A nanobody against a putative pterin-4-alpha-carbinolamine dehydratase

The site on this putative pterin-4-alpha-carbinolamine dehydratase from Sphingomonadales mixes hydrophobic side chains with charged ones across a strand edge, loops and helices. A binder has to cover the greasy parts without stranding the charges or the exposed backbone. All structures and binding effects here were computed, and only experiments could confirm them.

Target sequence: MVERLSELDRDEALDGLTEWDWDESRDAISRRFVFADFNEAFGFMTRVALLAEKADHHPEWSNVWNRVDIVLTTHDAGGLSARDIDMAEAIDALVG

Starting nanobody (VHH): EVQLVESGGGLVQAGGSLRLSCVASGIRISQYAFAWYRQPPGNERDWVATIGLFTTKYADSVKGRFTVSRDNAKNTLYLQMNSLEPEDTATYYCWDSLNNIWGQGTLVTVSS

The predicted pose of the binder on its target:
């Protein structure tokens, strides 16, 4: 069971996730990635998929050619949880 | 705010070499794809090269002569141009595809 982050814990976590945008209405975070082409974007998505399956925590995401948009939130928690923060950090590590 | 500043242009004889620089601020060049374009006098901007996280791509007209690279510590993109031809004469721009931001350009003139 994972709980929704408190406002204090959320704000502290988001200070470390400067490339992610917080959507207050959903209590979700999002980030857009742009790659050289579809092959590069799909390769990135494949790595994210493996991270998500290992963590049993999957993003809402979309891909259009070389762009990947990722949204993280925890439905069972009604908003952001530590699982979203951990996943965002793992995804950030894939791009450097 | 994202800014891109190109430099290194100038006058060079055909067969010569130049290296262009694009210094970025407000964005980490290591995390996104960037591109070089050029605009010949009186013409539209043409794609030259793209540098992604793992791959680079080149227009057929420059393949084998131009090399794109980056220095993450300096947050700078480079375009190494060898075996220059008069047809390479143009203003060269770097482009941030994520934010759709262009630099102001640097002029390259290749004399015969």
């Amino acid at each position: 069971m994972v709980e929704r982050l408190s406002e204090l814990d959320r704000d502290e976590a988001l200070d470390g996730l400067t490339e992610w945008d917080w959507d207050e209405s959903r209590d979700a975070i999002s980030r857009r990635f742009v790659f050289a082409d579809f092959n590069e974007a799909f390769g990135f998505m494949t790595r994210v998929a493996l991270l998500a399956e290992k963590a049993d925590h999957h993003p809402e995401w979309s891909n259009v050619w070389n762009r990947v948009d990722i949204v993280l939130t925890t439905h069972d928690a009604g908003g952001l949880s530590a699982r979203d923060i951990d996943m965002a950090e793992a995804i950030d590590a894939l791009v450097g | 705010e994202v800014q891109l500043v190109e430099s290194g242009g100038g006058l060079v004889q055909a067969g010569g070499s130049l290296r262009l620089s694009c210094v970025a601020s407000g964005i980490r060049i290591s995390q996104y794809a960037f591109a070089w374009y050029r605009q010949p006098p009186g013409n539209e901007r043409d794609w030259v090269a793209t540098i992604g996280l793992f791959t680079t791509k080149y227009a057929d007209s420059v393949k084998g002569r131009f090399t794109v690279s980056r220095d993450n510590a300096k947050n700078t993109l480079y375009l190494q141009m060898n075996s220059l031809e008069p047809e390479d004469t143009a203003t060269y721009y770097c482009w941030d595809s994520l934010n759709n931001i262009w630099g102001q350009g640097t002029l390259v003139t290749v004399s015969s």

Numbering runs sequentially along each chain, with no antibody scheme. Residues belong to the binder unless identified as the target's. Each design was made from the running best and compared with it.

The first design, T50V/F54W, altered CDR2, where T50 lay against target A36 and F54 met target E40 through packing and a backbone hydrogen bond. The pair was computed to be favorable and became the running best. V50 stayed on A36, while W54 kept its hold on E40 and also reached target F35 and F44. The larger ring probably covered more hydrophobic surface, though neither change was tested alone.

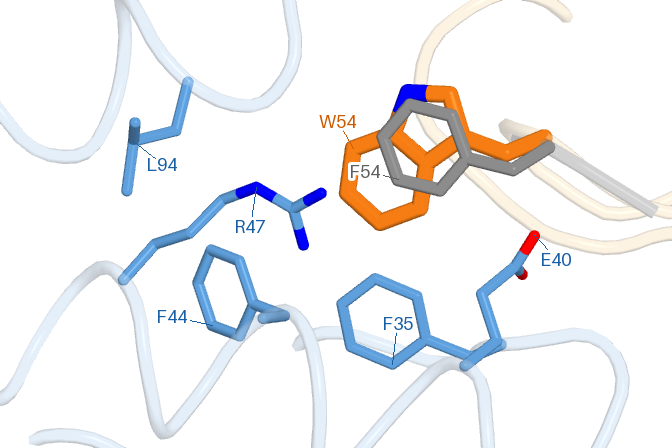
F54W beside target F35, E40, F44 and R47, with the old side chain gray, the new one orange and target residues blue. Throughout, dashed lines are the polar contacts of just the one model drawn; only those that persist from model to model count as bonds in the text.

L53F replaced a CDR2 leucine that rested on target F35 and V95 and hydrogen-bonded through its backbone to target E40. This was computed to be unfavorable. F53 kept those partners and R28 gained a salt bridge to target E19, but Y32 lost target R31 and V34. The bulkier ring may have shifted CDR1.

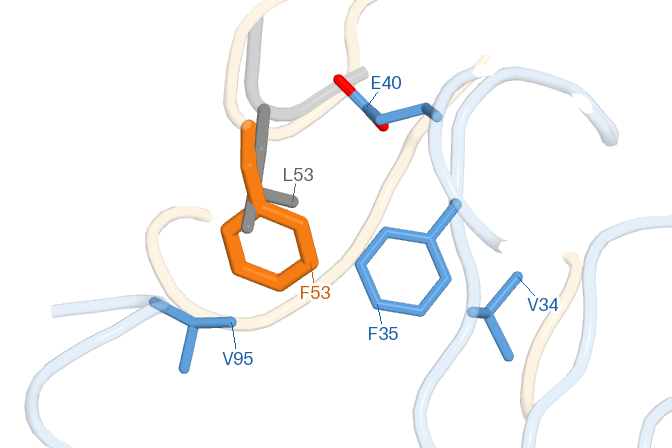
L53F with target V34, F35, E40 and V95.

In CDR3, L98V shortened a side chain lying across R32 and V34 of the target strand. The computed effect was strongly unfavorable. Valine reached only V34, and Y32 came away from that residue, suggesting that leucine's shape supported this patch.

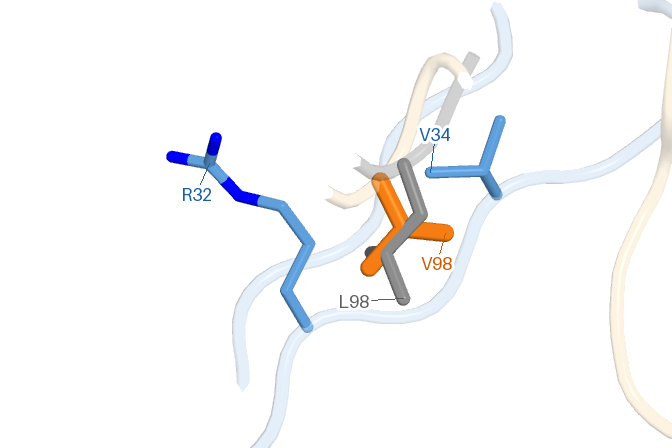
L98V with target R32 and V34.

S30T/L53K changed a CDR1 serine that grazed target V95 and the leucine on target F35 and V95. It was computed to be highly unfavorable, with no reliable binding arrangement. A charge against those hydrophobic residues is a plausible cause, although T30 may have contributed.

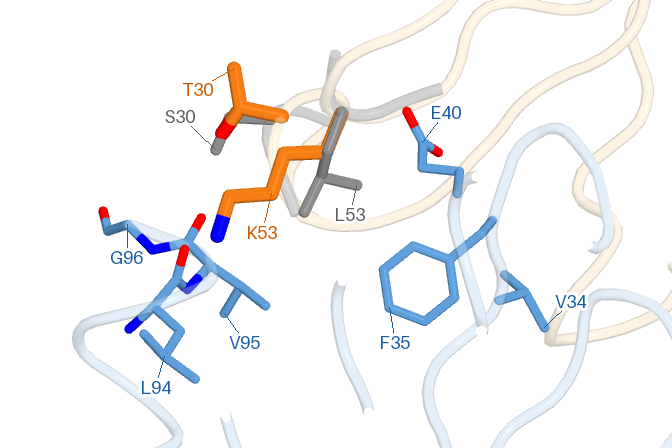
S30T/L53K laid onto the earlier pose, near target F35, E40 and V95.

Y32H/L53I paired another change at that leucine with one at the CDR1 tyrosine, which hydrogen-bonded to target E19 and R31 and leaned on target F33 and V34. The calculation came out unfavorable. I53 preserved leucine's contacts, whereas H32 merely brushed V34, so histidine was probably too short to reach the charged residues.

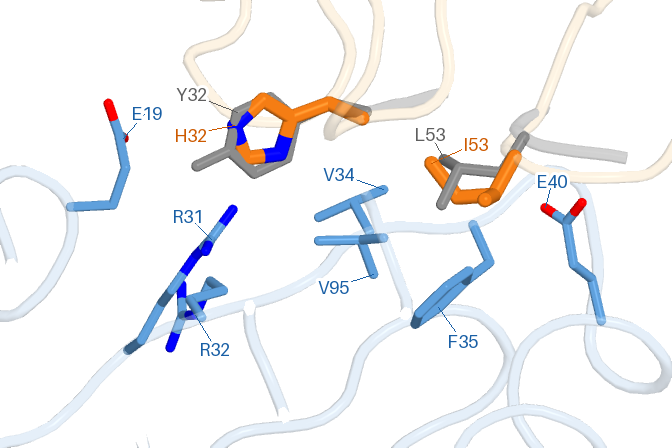
Y32H/L53I with target E19, R31, V34, F35 and V95.

S30G/L53I combined the same isoleucine, in leucine's place on target F35 and V95, with removal of the serine side chain near V95. Computed to be favorable, it became the running best. I53 retained the old contacts, G30 remained peripheral, and T55 settled against target A36. The loops may have seated better, but the credit could not be divided.

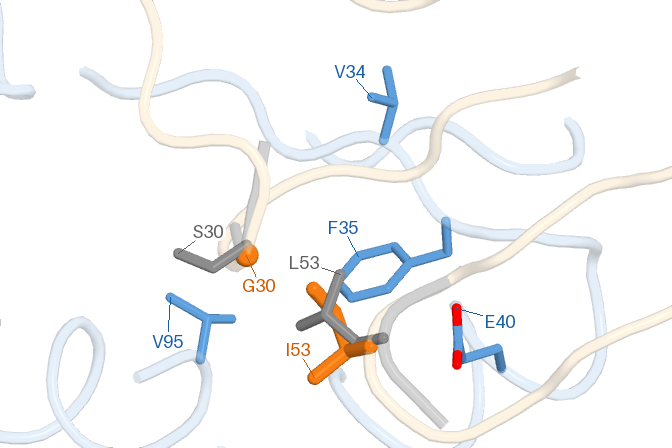
S30G/L53I with target V34, F35, E40 and V95.

A33Y/V50D changed the valine on target A36 and a CDR1 alanine that touched target F35 and shared a backbone-to-backbone hydrogen bond with target V34. The result was computed to be very unfavorable, and no dependable pose emerged. Tyrosine may have crowded the strand edge, or aspartate may have been buried without a partner.

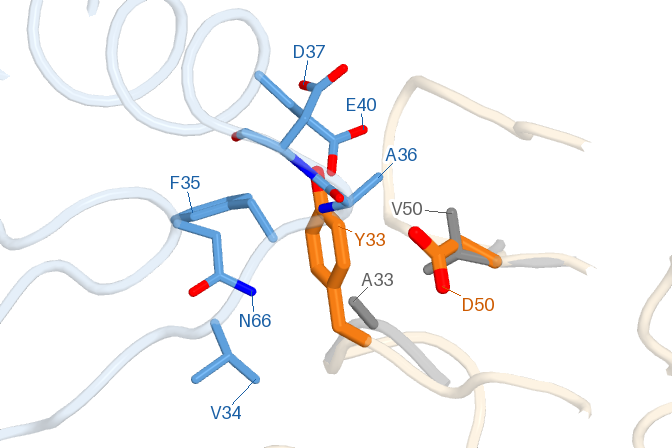
A33Y/V50D laid onto the earlier pose, near target V34, F35, A36 and D37.

Y32F/S97L removed the hydroxyl from the tyrosine bonded to target E19 and R31, and enlarged a CDR3 serine that skimmed target V34 and N66. Together they were computed to be strongly unfavorable. L97 packed on V34 and Q31 reached target G96, but F32 hardly met E19 or R31, A33 lost its backbone bond, and T55 left target A36. The added packing apparently could not replace the hydrogen bonds.

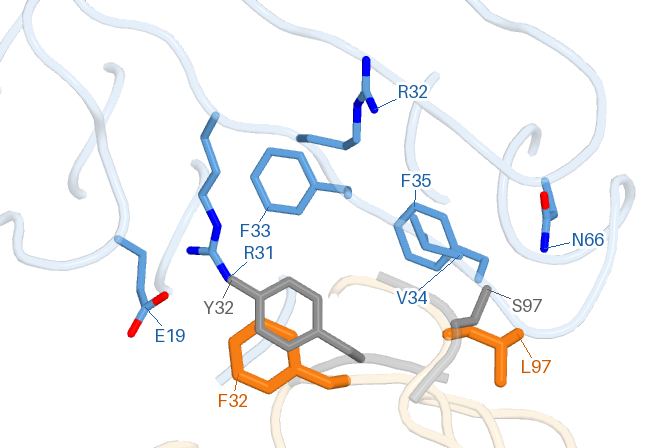
Y32F/S97L with target E19, R31, V34 and N66.

G30M/A33F added bulk at the glycine near target V95 and the alanine paired with target V34. The computed outcome was sharply unfavorable, leaving the placement uncertain. A ring at position 33 may again have obstructed backbone pairing, though methionine's role was unresolved.

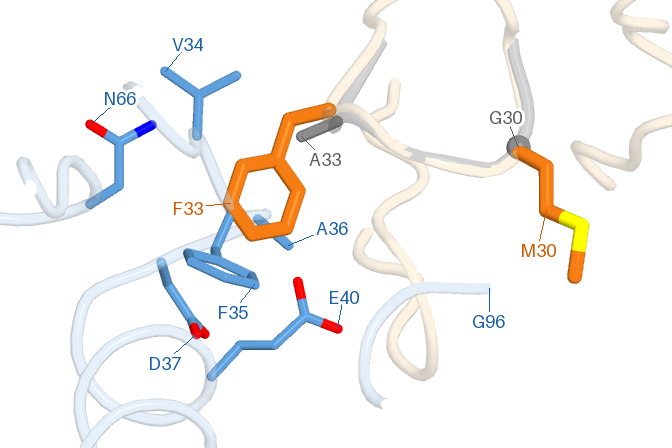
G30M/A33F laid onto the earlier pose, near target V34, F35 and G96.

A33G/K57R removed the methyl group touching target F35 and replaced the CDR2 lysine that formed a salt bridge with target D37. This was computed to be very unfavorable, without a trustworthy pose. Glycine may have loosened the strand pairing, or arginine may have fitted poorly despite keeping the charge.

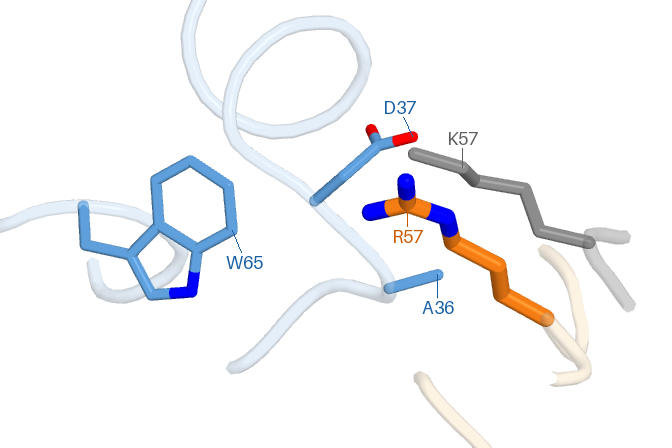
K57R with target A36, D37 and W65.

G52D/L98V changed a CDR2 glycine just within reach of target A36 and E40, along with the leucine on target R32 and V34. It was computed to be strongly unfavorable, and the binder could not be placed reliably. L98V had already been costly alone, and aspartate near E40 may have added repulsion.

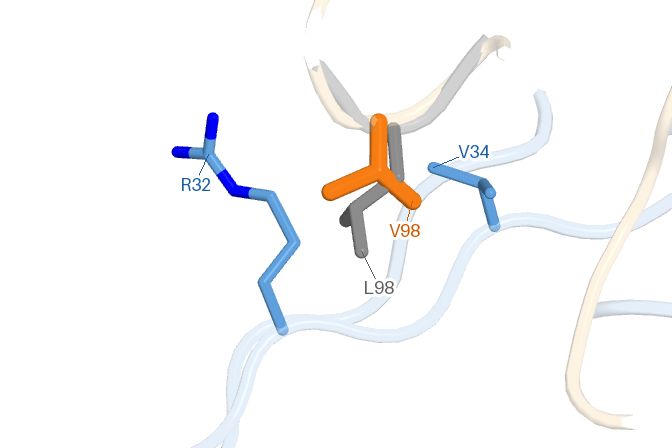
L98V in the variant laid onto the earlier pose, near target R32 and V34.

Y32M/S97W exchanged the tyrosine linking target E19 and R31, plus the serine beside target V34. The prediction was highly unfavorable, with no convincing complex. Methionine cannot reproduce tyrosine's hydrogen bonds, and tryptophan may have lacked room.

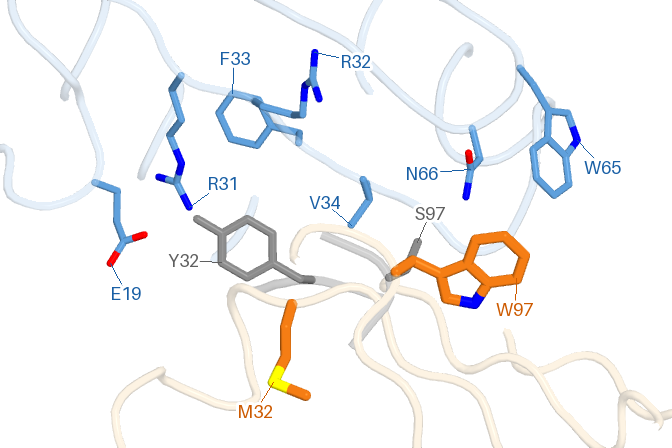
Y32M/S97W laid onto the earlier pose, near target E19, R31, V34 and N66.

Y32S/I53T put small polar residues in place of that tyrosine and the isoleucine on target F35 and V95. This combination was computed to be very unfavorable and gave no secure pose. Serine's hydroxyl probably fell short of target E19 and R31, while threonine offered less hydrophobic surface.

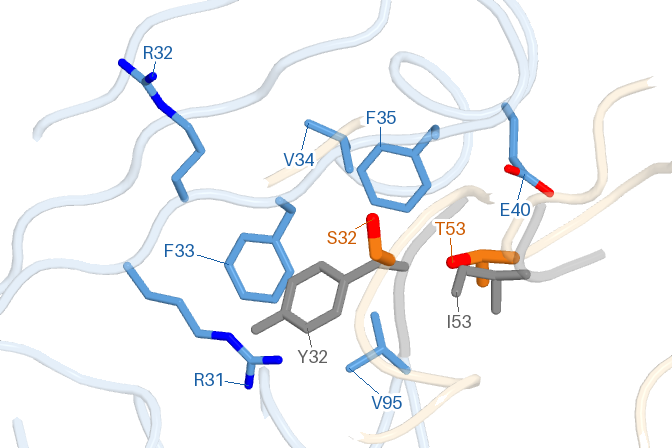
Y32S/I53T laid onto the earlier pose, near target R31, V34, F35 and V95.

Y32W/G52D enlarged both the tyrosine at target E19 and R31 and the glycine near target A36 and E40. A strongly unfavorable effect was computed, with the binding arrangement unresolved. The missing hydroxyl, the larger ring or the added acid could each explain it.

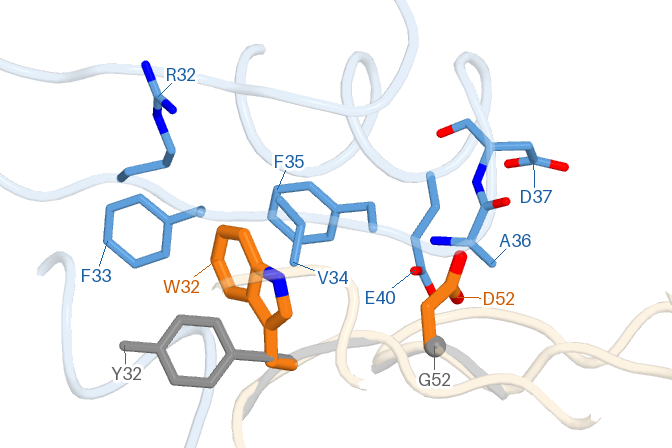
Y32W/G52D laid onto the earlier pose, near target R32, V34, A36 and E40.

L98I swapped the leucine on target R32 and V34 for its isomer. The swap was computed to be highly unfavorable. I98 kept the same partners, but Y32 lost V34 and T55 lost target A36. These losses hardly explain so large an effect, although branching next to the backbone, shared with valine, may suit this position poorly.

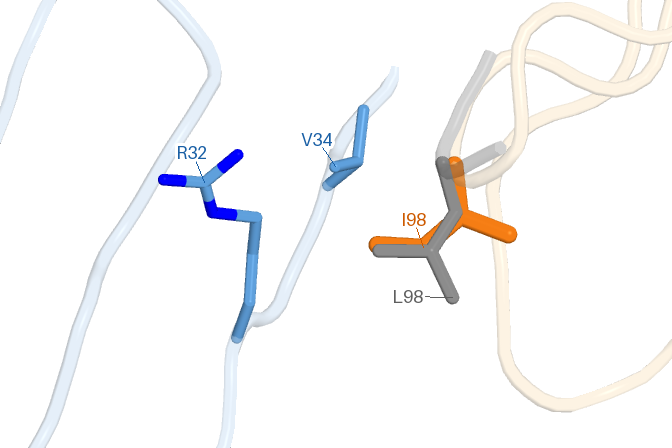
L98I with target R32 and V34.

R28P replaced a CDR1 arginine that only brushed target T18 and E19. It was computed to be favorable and was carried forward as the running best. P28 packed against E19, and Y32 gained packing on E19 and target F33. Proline may have stiffened the loop in a shape that seated the tyrosine.

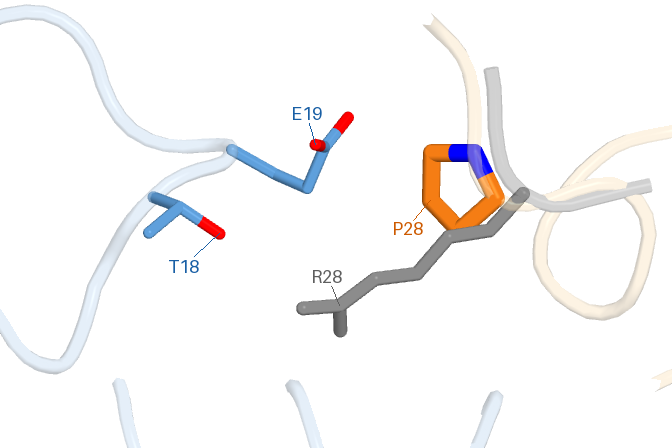
R28P with target T18 and E19.

V50T/T55S changed two CDR2 residues resting on target A36, of which T55 also hydrogen-bonded to target E40 through side chain and backbone. The pair was computed to be about neutral, so the running best stayed. T50 still touched A36, while S55 lost it but kept the bonds to E40. The hydroxyl therefore seemed more important than the methyl at position 55.

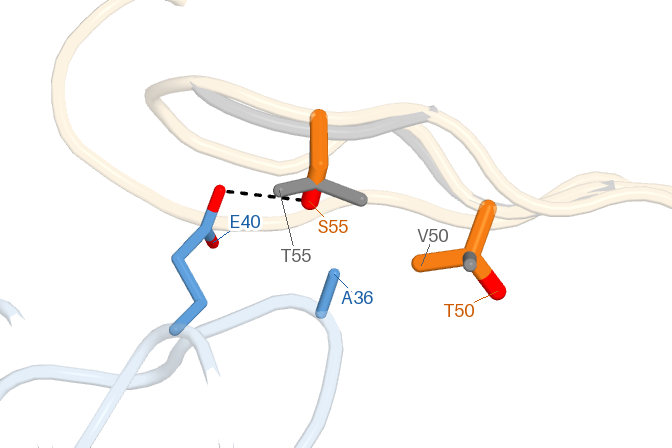
V50T/T55S with target A36 and E40.

T55R/S97W replaced the threonine bonded to target E40 and the serine grazing target V34. This was computed to be strongly unfavorable, yielding no reliable pose. Arginine might complement E40 in charge, but it removed the short hydroxyl donor, and tryptophan may again have crowded the strand.

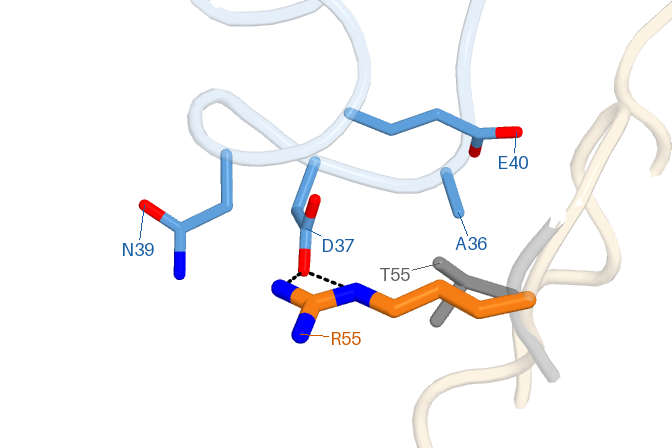
T55R in the variant laid onto the earlier pose, near target A36, D37, N39 and E40.

The best design overall carried R28P/S30G/T50V/L53I/F54W. It was computed to be far more favorable than the start, with a confidently predicted interface in which W54 lay against target E40, F44 and R47.

Final sequence: EVQLVESGGGLVQAGGSLRLSCVASGIPIGQYAFAWYRQPPGNERDWVAVIGIWTTKYADSVKGRFTVSRDNAKNTLYLQMNSLEPEDTATYYCWDSLNNIWGQGTLVTVSS

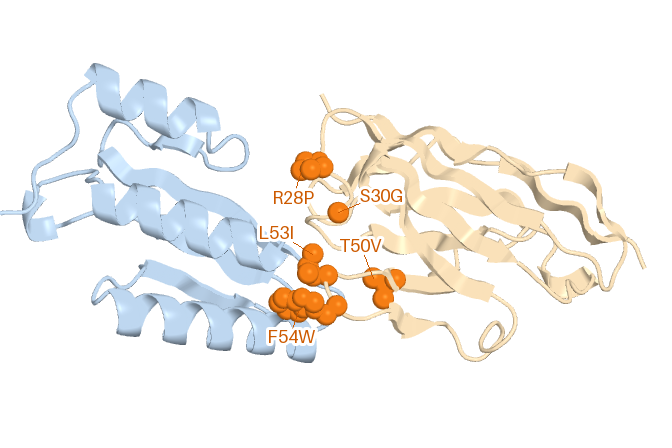
The final complex, with the target pale blue, the binder pale orange and side chains that differ from the start as orange spheres.

Along the target strand, the predictions favor tyrosine at binder position 32 to bond with target E19 and R31, alanine at 33 to pair with target V34, and leucine at 98 across target R32 and V34. Proline at 28 appears to support this arrangement. In CDR2, they favor an aliphatic residue at 53 on target F35 and V95, tryptophan at 54 reaching target F44, and a small hydroxyl residue at 55 for target E40. Position 50 accepted valine or threonine, and the best design kept Q31 at target R31 and K57 at target D37.

The predictions argue against valine or isoleucine at 98 and phenylalanine at 53. On the weaker evidence of paired changes, they also discourage replacing Y32 or A33, adding bulk at 97, placing acids at 50 or 52, and making 53 polar or charged.